# Designing a minibinder against a Tox-ART-HYD1 domain

Our target was the Tox-ART-HYD1 domain-containing protein from Mizuhopecten yessoensis.

Target sequence: MAGEQTQTLYHHTTKEGANGILKSGHIKESTDMKIGAVYGPGVYMTSYGPEKSQEEIALNNYGNQKGIAIKILQAGKTDAIIAIDIPISQVDKVNSIRDIYIANGNVTLRDKKYSLYVRDVCGNAIIRLQCNSHLSSRSSNDVL

Starting binder: QITEAQDELLALLGHSDDDFLEAFNGMDPETRAALERAMEYVLRNGPPRIRDRIRELLEKARRQ

A model of the two together, with the target as the first chain:
């Protein structure tokens, strides 16, 4: 487990969603097709990280329709980013032109390295939290 | 191998009925026709969850 090959993937969500994830310690799988679980149940992630614009992320995650992307941005669904070093064996790359990965089941944070970014009013991703896996560290370096 | 129209269809199916219909009805005719062909393909070849979703949306669109 500690020696498994990992990759960094990103879960984009609202600020409220990110707070809930941090409080619960896991990212809950999505199961409802009408709210994004088109490729089946799981945690949807992408290799697109904080270096991408919020518009690029919205178009990747939700499709190329500008009207939809505007609604996604207005709903704040790209305002927070959870970066996770996740075992390659836990995720599947979707057969899509878009960059989409699905983890089967909930994704637990405690046994993984993860970071939280929050977008400011200019769209810049600002790191708010950086945590190492509890398996390789006795404590995390939490910051507010 | 997935086409651009099939890929976009799958993305659009992940939205509410109203958002799907708004996007679909706002497309230029060529784009809409490509999406309709993708829907026909997926109705014949796709998994049951996706076929059911497409049928639901087409039924709602016809009631307009």
């Amino acid at each position: 487990m500690a020696g498994e090959q990992t990759q960094t993937l990103y879960h984009h969500t609202t600020k409220e969603g990110a707070n809930g994830i941090l409080k619960s310690g896991h990212i809950k799988e999505s199961t409802d097709m009408k709210i994004g679980a088109v490729y089946g149940p799981g945690v949807y992630m992408t290799s697109y990280g904080p270096e991408k614009s919020q518009e690029e992320i919205a178009l990747n995650n939700y499709g190329n329709q500008k009207g939809i992307a505007i609604k996604i941005l207005q709903a704040g669904k790209t305002d927070a980013i959870i970066a996770i070093d996740i075992p390659i064996s836990q995720v599947d790359k979707v057969n899509s032109i878009r960059d989409i990965y699905i983890a089967n089941g909930n994704v637990t944070l405690r046994d993984k390295k993860y970071s939280l970014y929050v977008r400011d009013v200019c769209g810049n991703a600002i790191i708010r939290l950086q945590c190492n896996s509890h398996l390789s560290s006795r404590s995390s370096n939490d910051v507010l | 191998q997935i086409t651009e129209a099939q890929d976009e269809l799958l993305a659009l199916l992940g939205h509410s009925d109203d958002d799907f219909l708004e996007a679909f009805n706002g497309m230029d005719p060529e784009t809409r026709a490509a999406l309709e062909r993708a829907m026909e393909y997926v109705l014949r070849n796709g998994p049951p969850r996706i076929r059911d979703r497409i049928r639901e949306l087409l039924e709602k669109a016809r009631r307009q």

Every structure and every claim about binding here comes from computational prediction, not measurement.

## 1. I2T+D7N+R49F

The model said I2T+D7N+R49F greatly weakened the interface, leaving no reliable pose. Binder D7, in helix 1, had hydrogen-bonded to target S96 and the I97 backbone and formed a salt bridge with R98, which neutral asparagine cannot do. Binder I2 had only grazed that loop, while R49 lay against target M33. We kept the starting design as the running best.

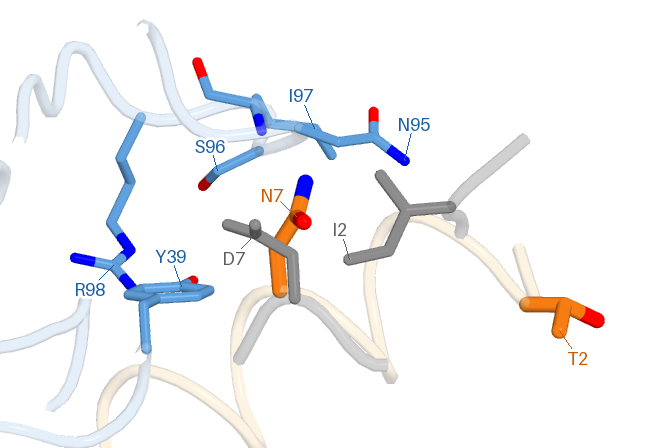
D7N and I2T overlaid on the earlier pose near target S96, I97 and R98, with old side chains gray, new ones orange and target residues blue. These views use one predicted model apiece and draw its polar contacts as dashes; only those that persist from model to model count as bonds in the text.

## 2. D7L+E56V

Relative to the running best, D7L+E56V made the predicted interaction far weaker, with no trustworthy placement. Both changes swapped an acid for a hydrocarbon, probably costing two salt bridges: binder D7 with target R98, and E56, in helix 4, with target K34.

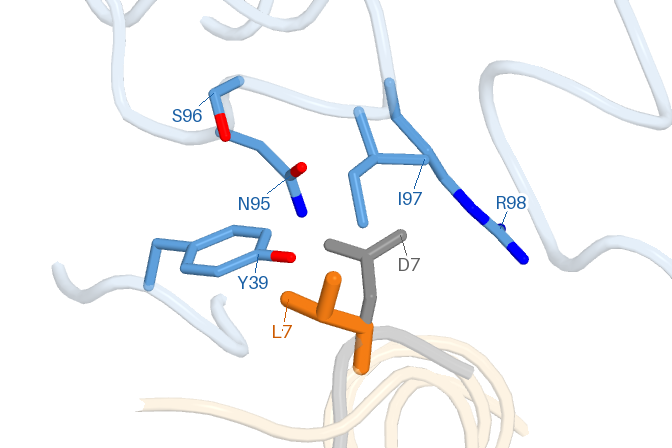
D7L beside target S96, I97 and R98.

## 3. G14A+M27L

Put simply, G14A+M27L was predicted to make the binder stick far less tightly, and its position became uncertain. Binder G14, in helix 1, had shared a backbone hydrogen bond with target G36, where an added methyl might intrude. Branching at binder loop position 27 might also have disturbed packing on target Q65.

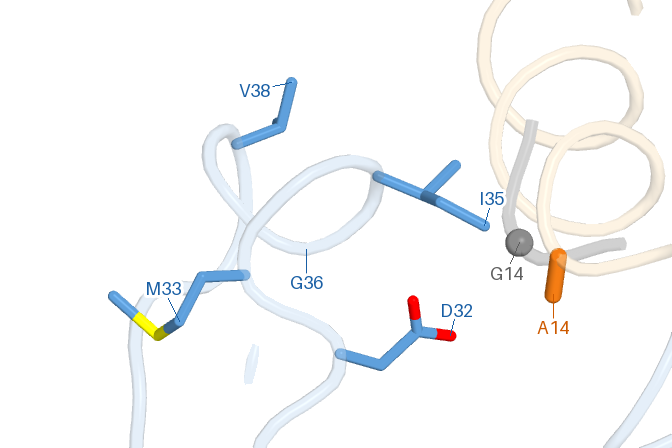
G14A near target I35, G36 and V38.

## 4. H15Y+E22D+E56S

For the binder carrying H15Y+E22D+E56S, predicted association was strongly disfavored, with no dependable pose. Binder loop residue H15 had hydrogen-bonded to the target Y62 backbone while nestling against Y62 and I68, a fit tyrosine may not reproduce. The other changes shortened the binder's acid facing target K71 and removed one facing K34.

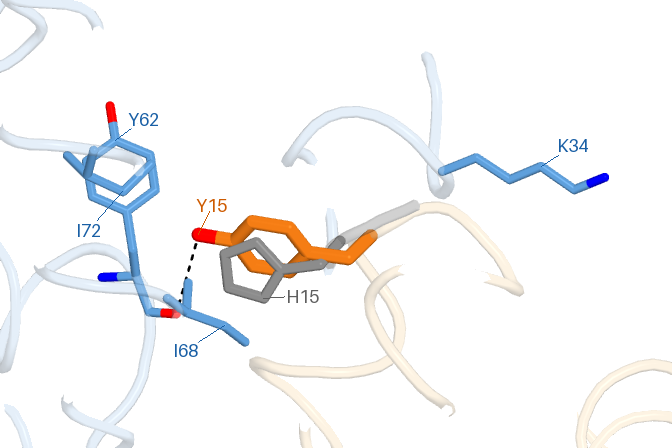
H15Y among target Y62, I68 and I72.

## 5. H15L+D17N

The affinity prediction for H15L+D17N was a steep decline, without a convincing complex. Leucine lacks the side-chain hydrogen bond that binder H15 offered target Y62, and asparagine lacks the charge that paired binder D17, in helix 2, with target K34. Either loss could have mattered.

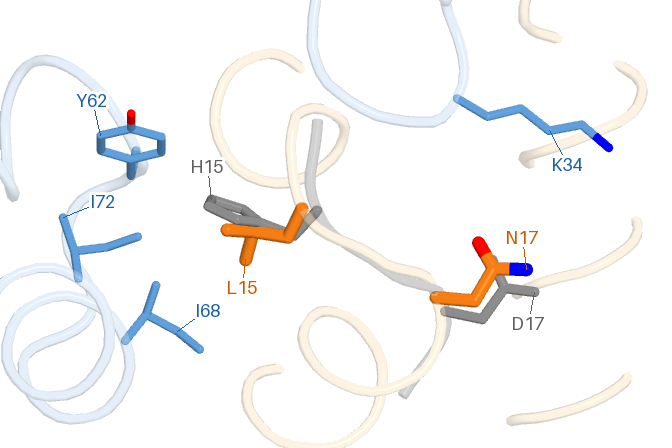
H15L and D17N near target K34, Y62 and I68.

## 6. E8I+M27R+R53L

The model said E8I+M27R+R53L severely weakened the interface and could not place the mutant reliably. Binder E8, in helix 1, had hydrogen-bonded to target Q65 and the N64 backbone, which isoleucine's side chain cannot do. Binder M27's packing site on target Q65 also acquired a charge. Removing binder R53's likely repulsion with target K34 evidently did not compensate.

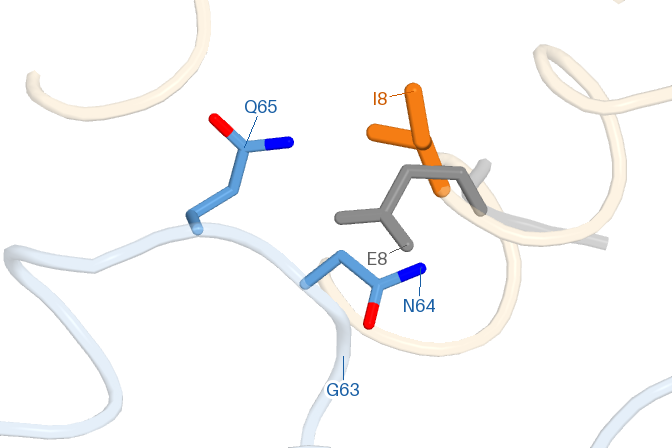
E8I overlaid on the earlier pose beside target G63, N64 and Q65.

## 7. D7M+D19W+M27S

Compared with the running best, D7M+D19W+M27S made the computed interaction much weaker, and the pose was doubtful. The binder gave up acids facing target R98 and K71, and serine offered less surface than methionine against target Q65. Any of these could have contributed.

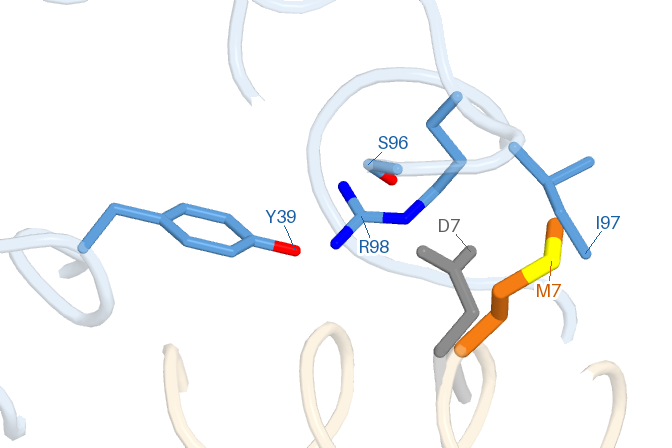
D7M overlaid on the earlier pose near target S96, I97 and R98.

## 8. D7E+E22S+I50K

In short, D7E+E22S+I50K was expected to loosen the binder's grip greatly, with no settled pose. Glutamate preserved the charge at binder position 7 but may have overreached its partners. The binder also lost E22's acid opposite target K71 and put a charge where I50, in helix 4, had met hydrophobic target M33.

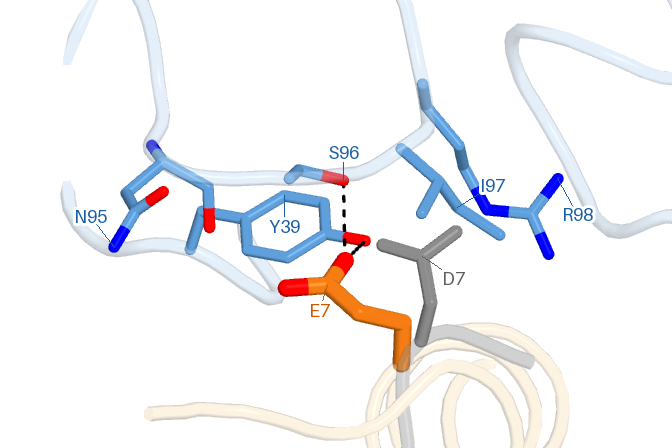
D7E near target S96, I97 and R98.

## 9. L13V+S16V

With L13V+S16V, modelled association was disfavored relative to the running best. Binder L13 had brushed target M33 and V38, and S16 had brushed K34; the valines kept only the slight V38 contact. Elsewhere, binder G14, D17 and R49 lost their links to target G36, K34 and M33. Binder D7 gained a hydrogen bond to target Y39 and D19 packed against K71, apparently too little in return. Perhaps the branched valines reshaped the end of helix 1.

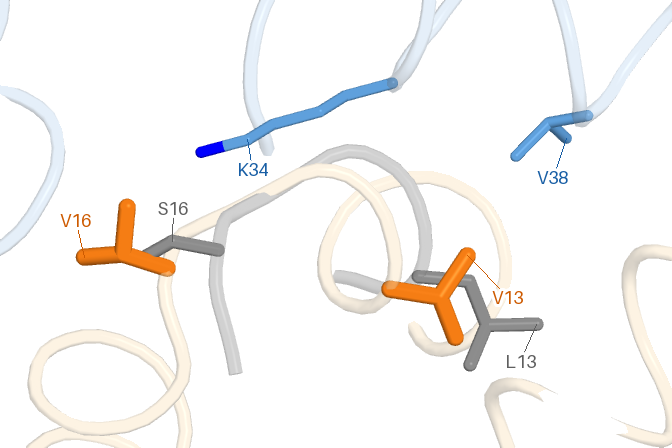
L13V and S16V near target K34 and V38.

## 10. A11D+G14I+R53D

Predicted affinity for A11D+G14I+R53D fell sharply, and no credible pose emerged. Acids replacing binder A11 and R53 might seem to suit neighboring target R98 and K34. But isoleucine at binder position 14 added bulk where the backbone had met target G36, and crowding may have outweighed any attraction.

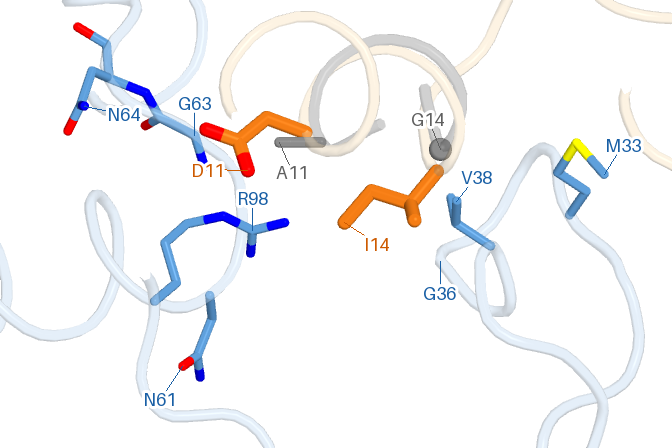
G14I and A11D overlaid on the earlier pose near target G36, V38 and R98.

## 11. L10V+G14M

The model said L10V+G14M weakened the interface greatly, leaving the binder's placement unresolved. Valine shortened the helix 1 side chain resting on target V38 and Y39, while methionine again filled the tight space near target G36.

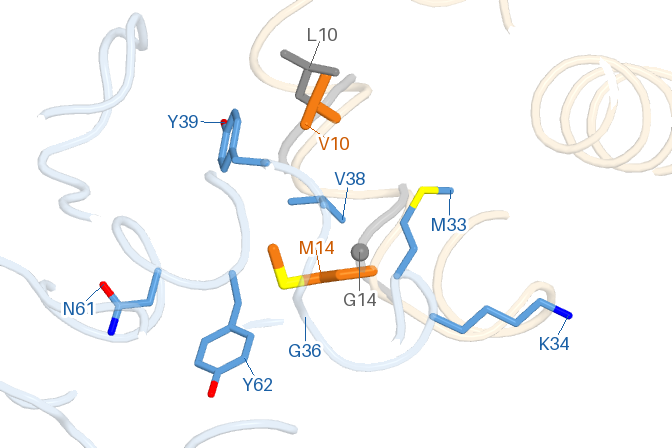
G14M and L10V near target G36, V38 and Y39.

## 12. L10H+V42N

Relative to the running best, L10H+V42N made the predicted interaction stronger. Binder H10 kept leucine's packing on target Y39 but gave up V38; a polar ring may suit that tyrosine. Binder position 42, in helix 3, made no lasting target contact before or after. Binder I2 settled against target S96, while I50 left M33. These contacts did not clearly explain the gain. The mutant became the running best.

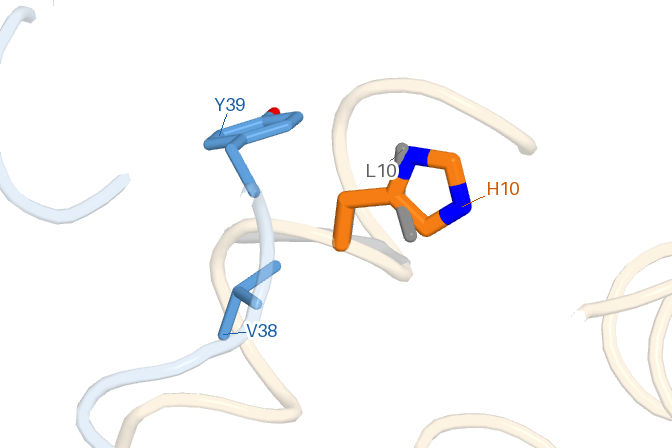
L10H beside target V38 and Y39.

## 13. A11L+L13V+H15W

Put simply, A11L+L13V+H15W was predicted to make the binder stick far less tightly. Binder L11 pressed against target Y62, G63 and R98, which alanine had only skimmed, and V13 remained peripheral. Binder W15 spread across target K34, Y62, I68 and I72 but lost histidine's backbone hydrogen bond. Although binder E8 gained a salt bridge to target R98, H10 and L12 came off Y39 and Q65. Extra bulk seemingly displaced useful contacts.

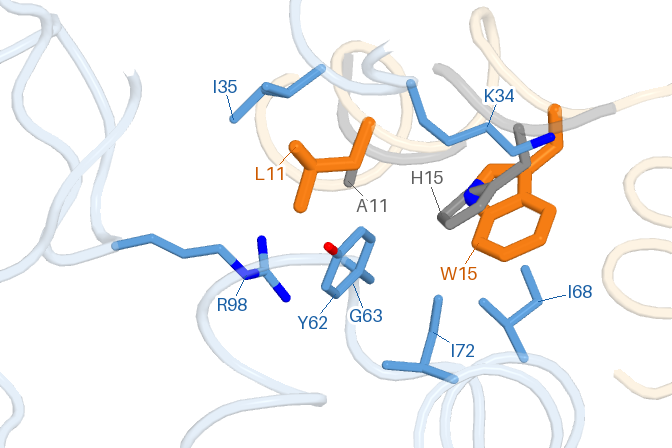
H15W and A11L near target Y62, I68 and R98.

## 14. H10L+G14A+L58R

For the binder carrying H10L+G14A+L58R, computed association was less favorable than for the running best. Binder L10 regained target V38 alongside Y39. Binder A14 rested on target G36, where the running best's glycine had only brushed nearby residues, so a methyl could fit. Binder position 58, in helix 4, stayed off the interface, while A23 and M27 gained packing on target I68 and Q65. The added contacts left the decline unexplained.

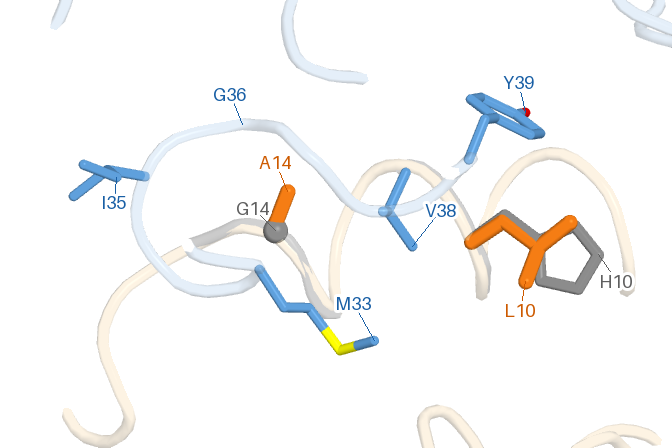
G14A and H10L near target G36, V38 and Y39.

## 15. D19G+A23I+I50L

The affinity forecast for D19G+A23I+I50L was a large drop, with no reliable pose. Glycine removed binder D19's salt bridge to target K71 and may have loosened helix 2. Isoleucine could have crowded target Q65 where binder A23 had fitted. Binder I50 had only grazed target V38.

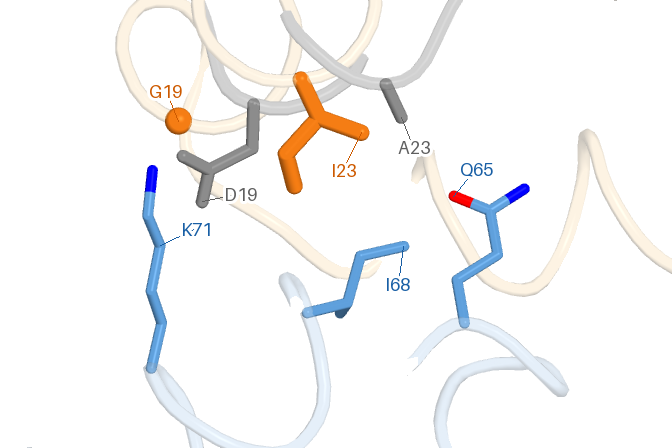
A23I and D19G near target Q65, I68 and K71.

## 16. E8Q+D19E+R53K

The model said E8Q+D19E+R53K greatly weakened the interface, leaving the pose uncertain. These changes look conservative, but glutamine altered the binder group hydrogen-bonding to target N64 and Q65, and glutamate lengthened the acid facing target K71. Binder R53 had no persistent contact in the running best. Exact charge and reach may have mattered.

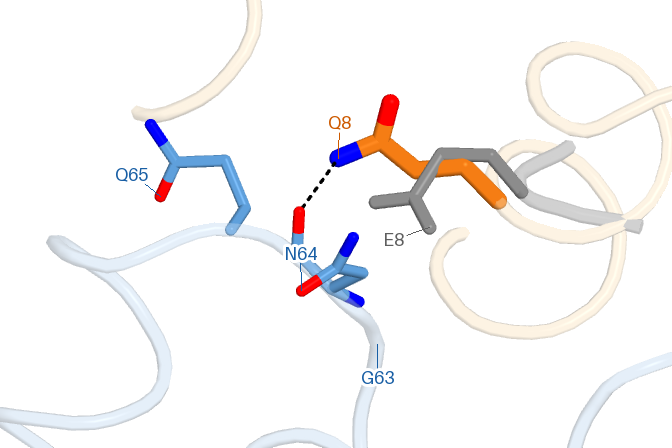
E8Q beside target G63, N64 and Q65.

## 17. D7S+L21F+D52R

Compared with the running best, D7S+L21F+D52R made the predicted interaction stronger. Binder S7 traded aspartate's salt bridge and hydrogen bonds for new hydrogen bonds to target N95 and R98, still packing on I97. Binder I2 switched from packing on target S96 to a backbone hydrogen bond, H10 hydrogen-bonded to target Y39, and M27 met target Q65 as L12 left it. Binder positions 21 and 52, in helices 2 and 4, stayed off the interface but could have acted indirectly. We kept this mutant.

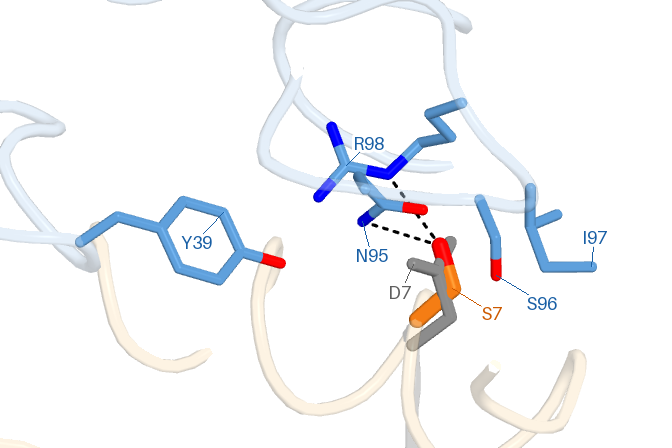
D7S near target N95, I97 and R98.

## What this target wants

The best design carried D7S+L10H+L21F+V42N+D52R. It was predicted to bind far better than the start, with a confidently modelled interface.

Final binder: QITEAQSELHALLGHSDDDFFEAFNGMDPETRAALERAMEYNLRNGPPRIRRRIRELLEKARRQ

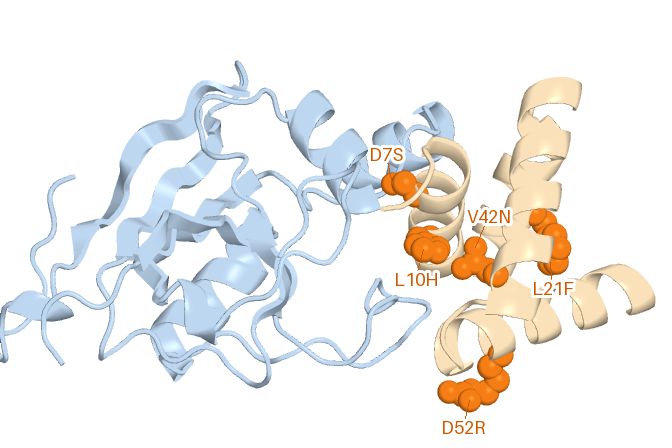
The final complex, with the target pale blue, the binder pale orange and side chains that differ from the start as orange spheres.

Every mutant combined changes, so these preferences are inferences. Along binder helix 1, the predictions favored serine at 7 against target N95, I97 and R98, where a salt bridge proved dispensable. They favored glutamate at 8 for target N64 and Q65, histidine at 10 for Y39, and glycine at 14 beside G36. In the following loop, histidine at 15 combined packing with a hydrogen bond to the target Y62 backbone.

The favored designs also met the target's lysines with acids: binder D17 and E56 for K34, and D19 and E22 for K71. Binder A23 and M27 covered target Q65, while R49 and I50 lay against target M33 and V38 respectively, with R49 also bonding to the target backbone at T31 and A37.

The predictions argued against bulk at binder positions 11, 14 and 23, replacing E8 or H15, and removing or resizing the acids facing those lysines. More packing alone did not bring stronger predicted binding.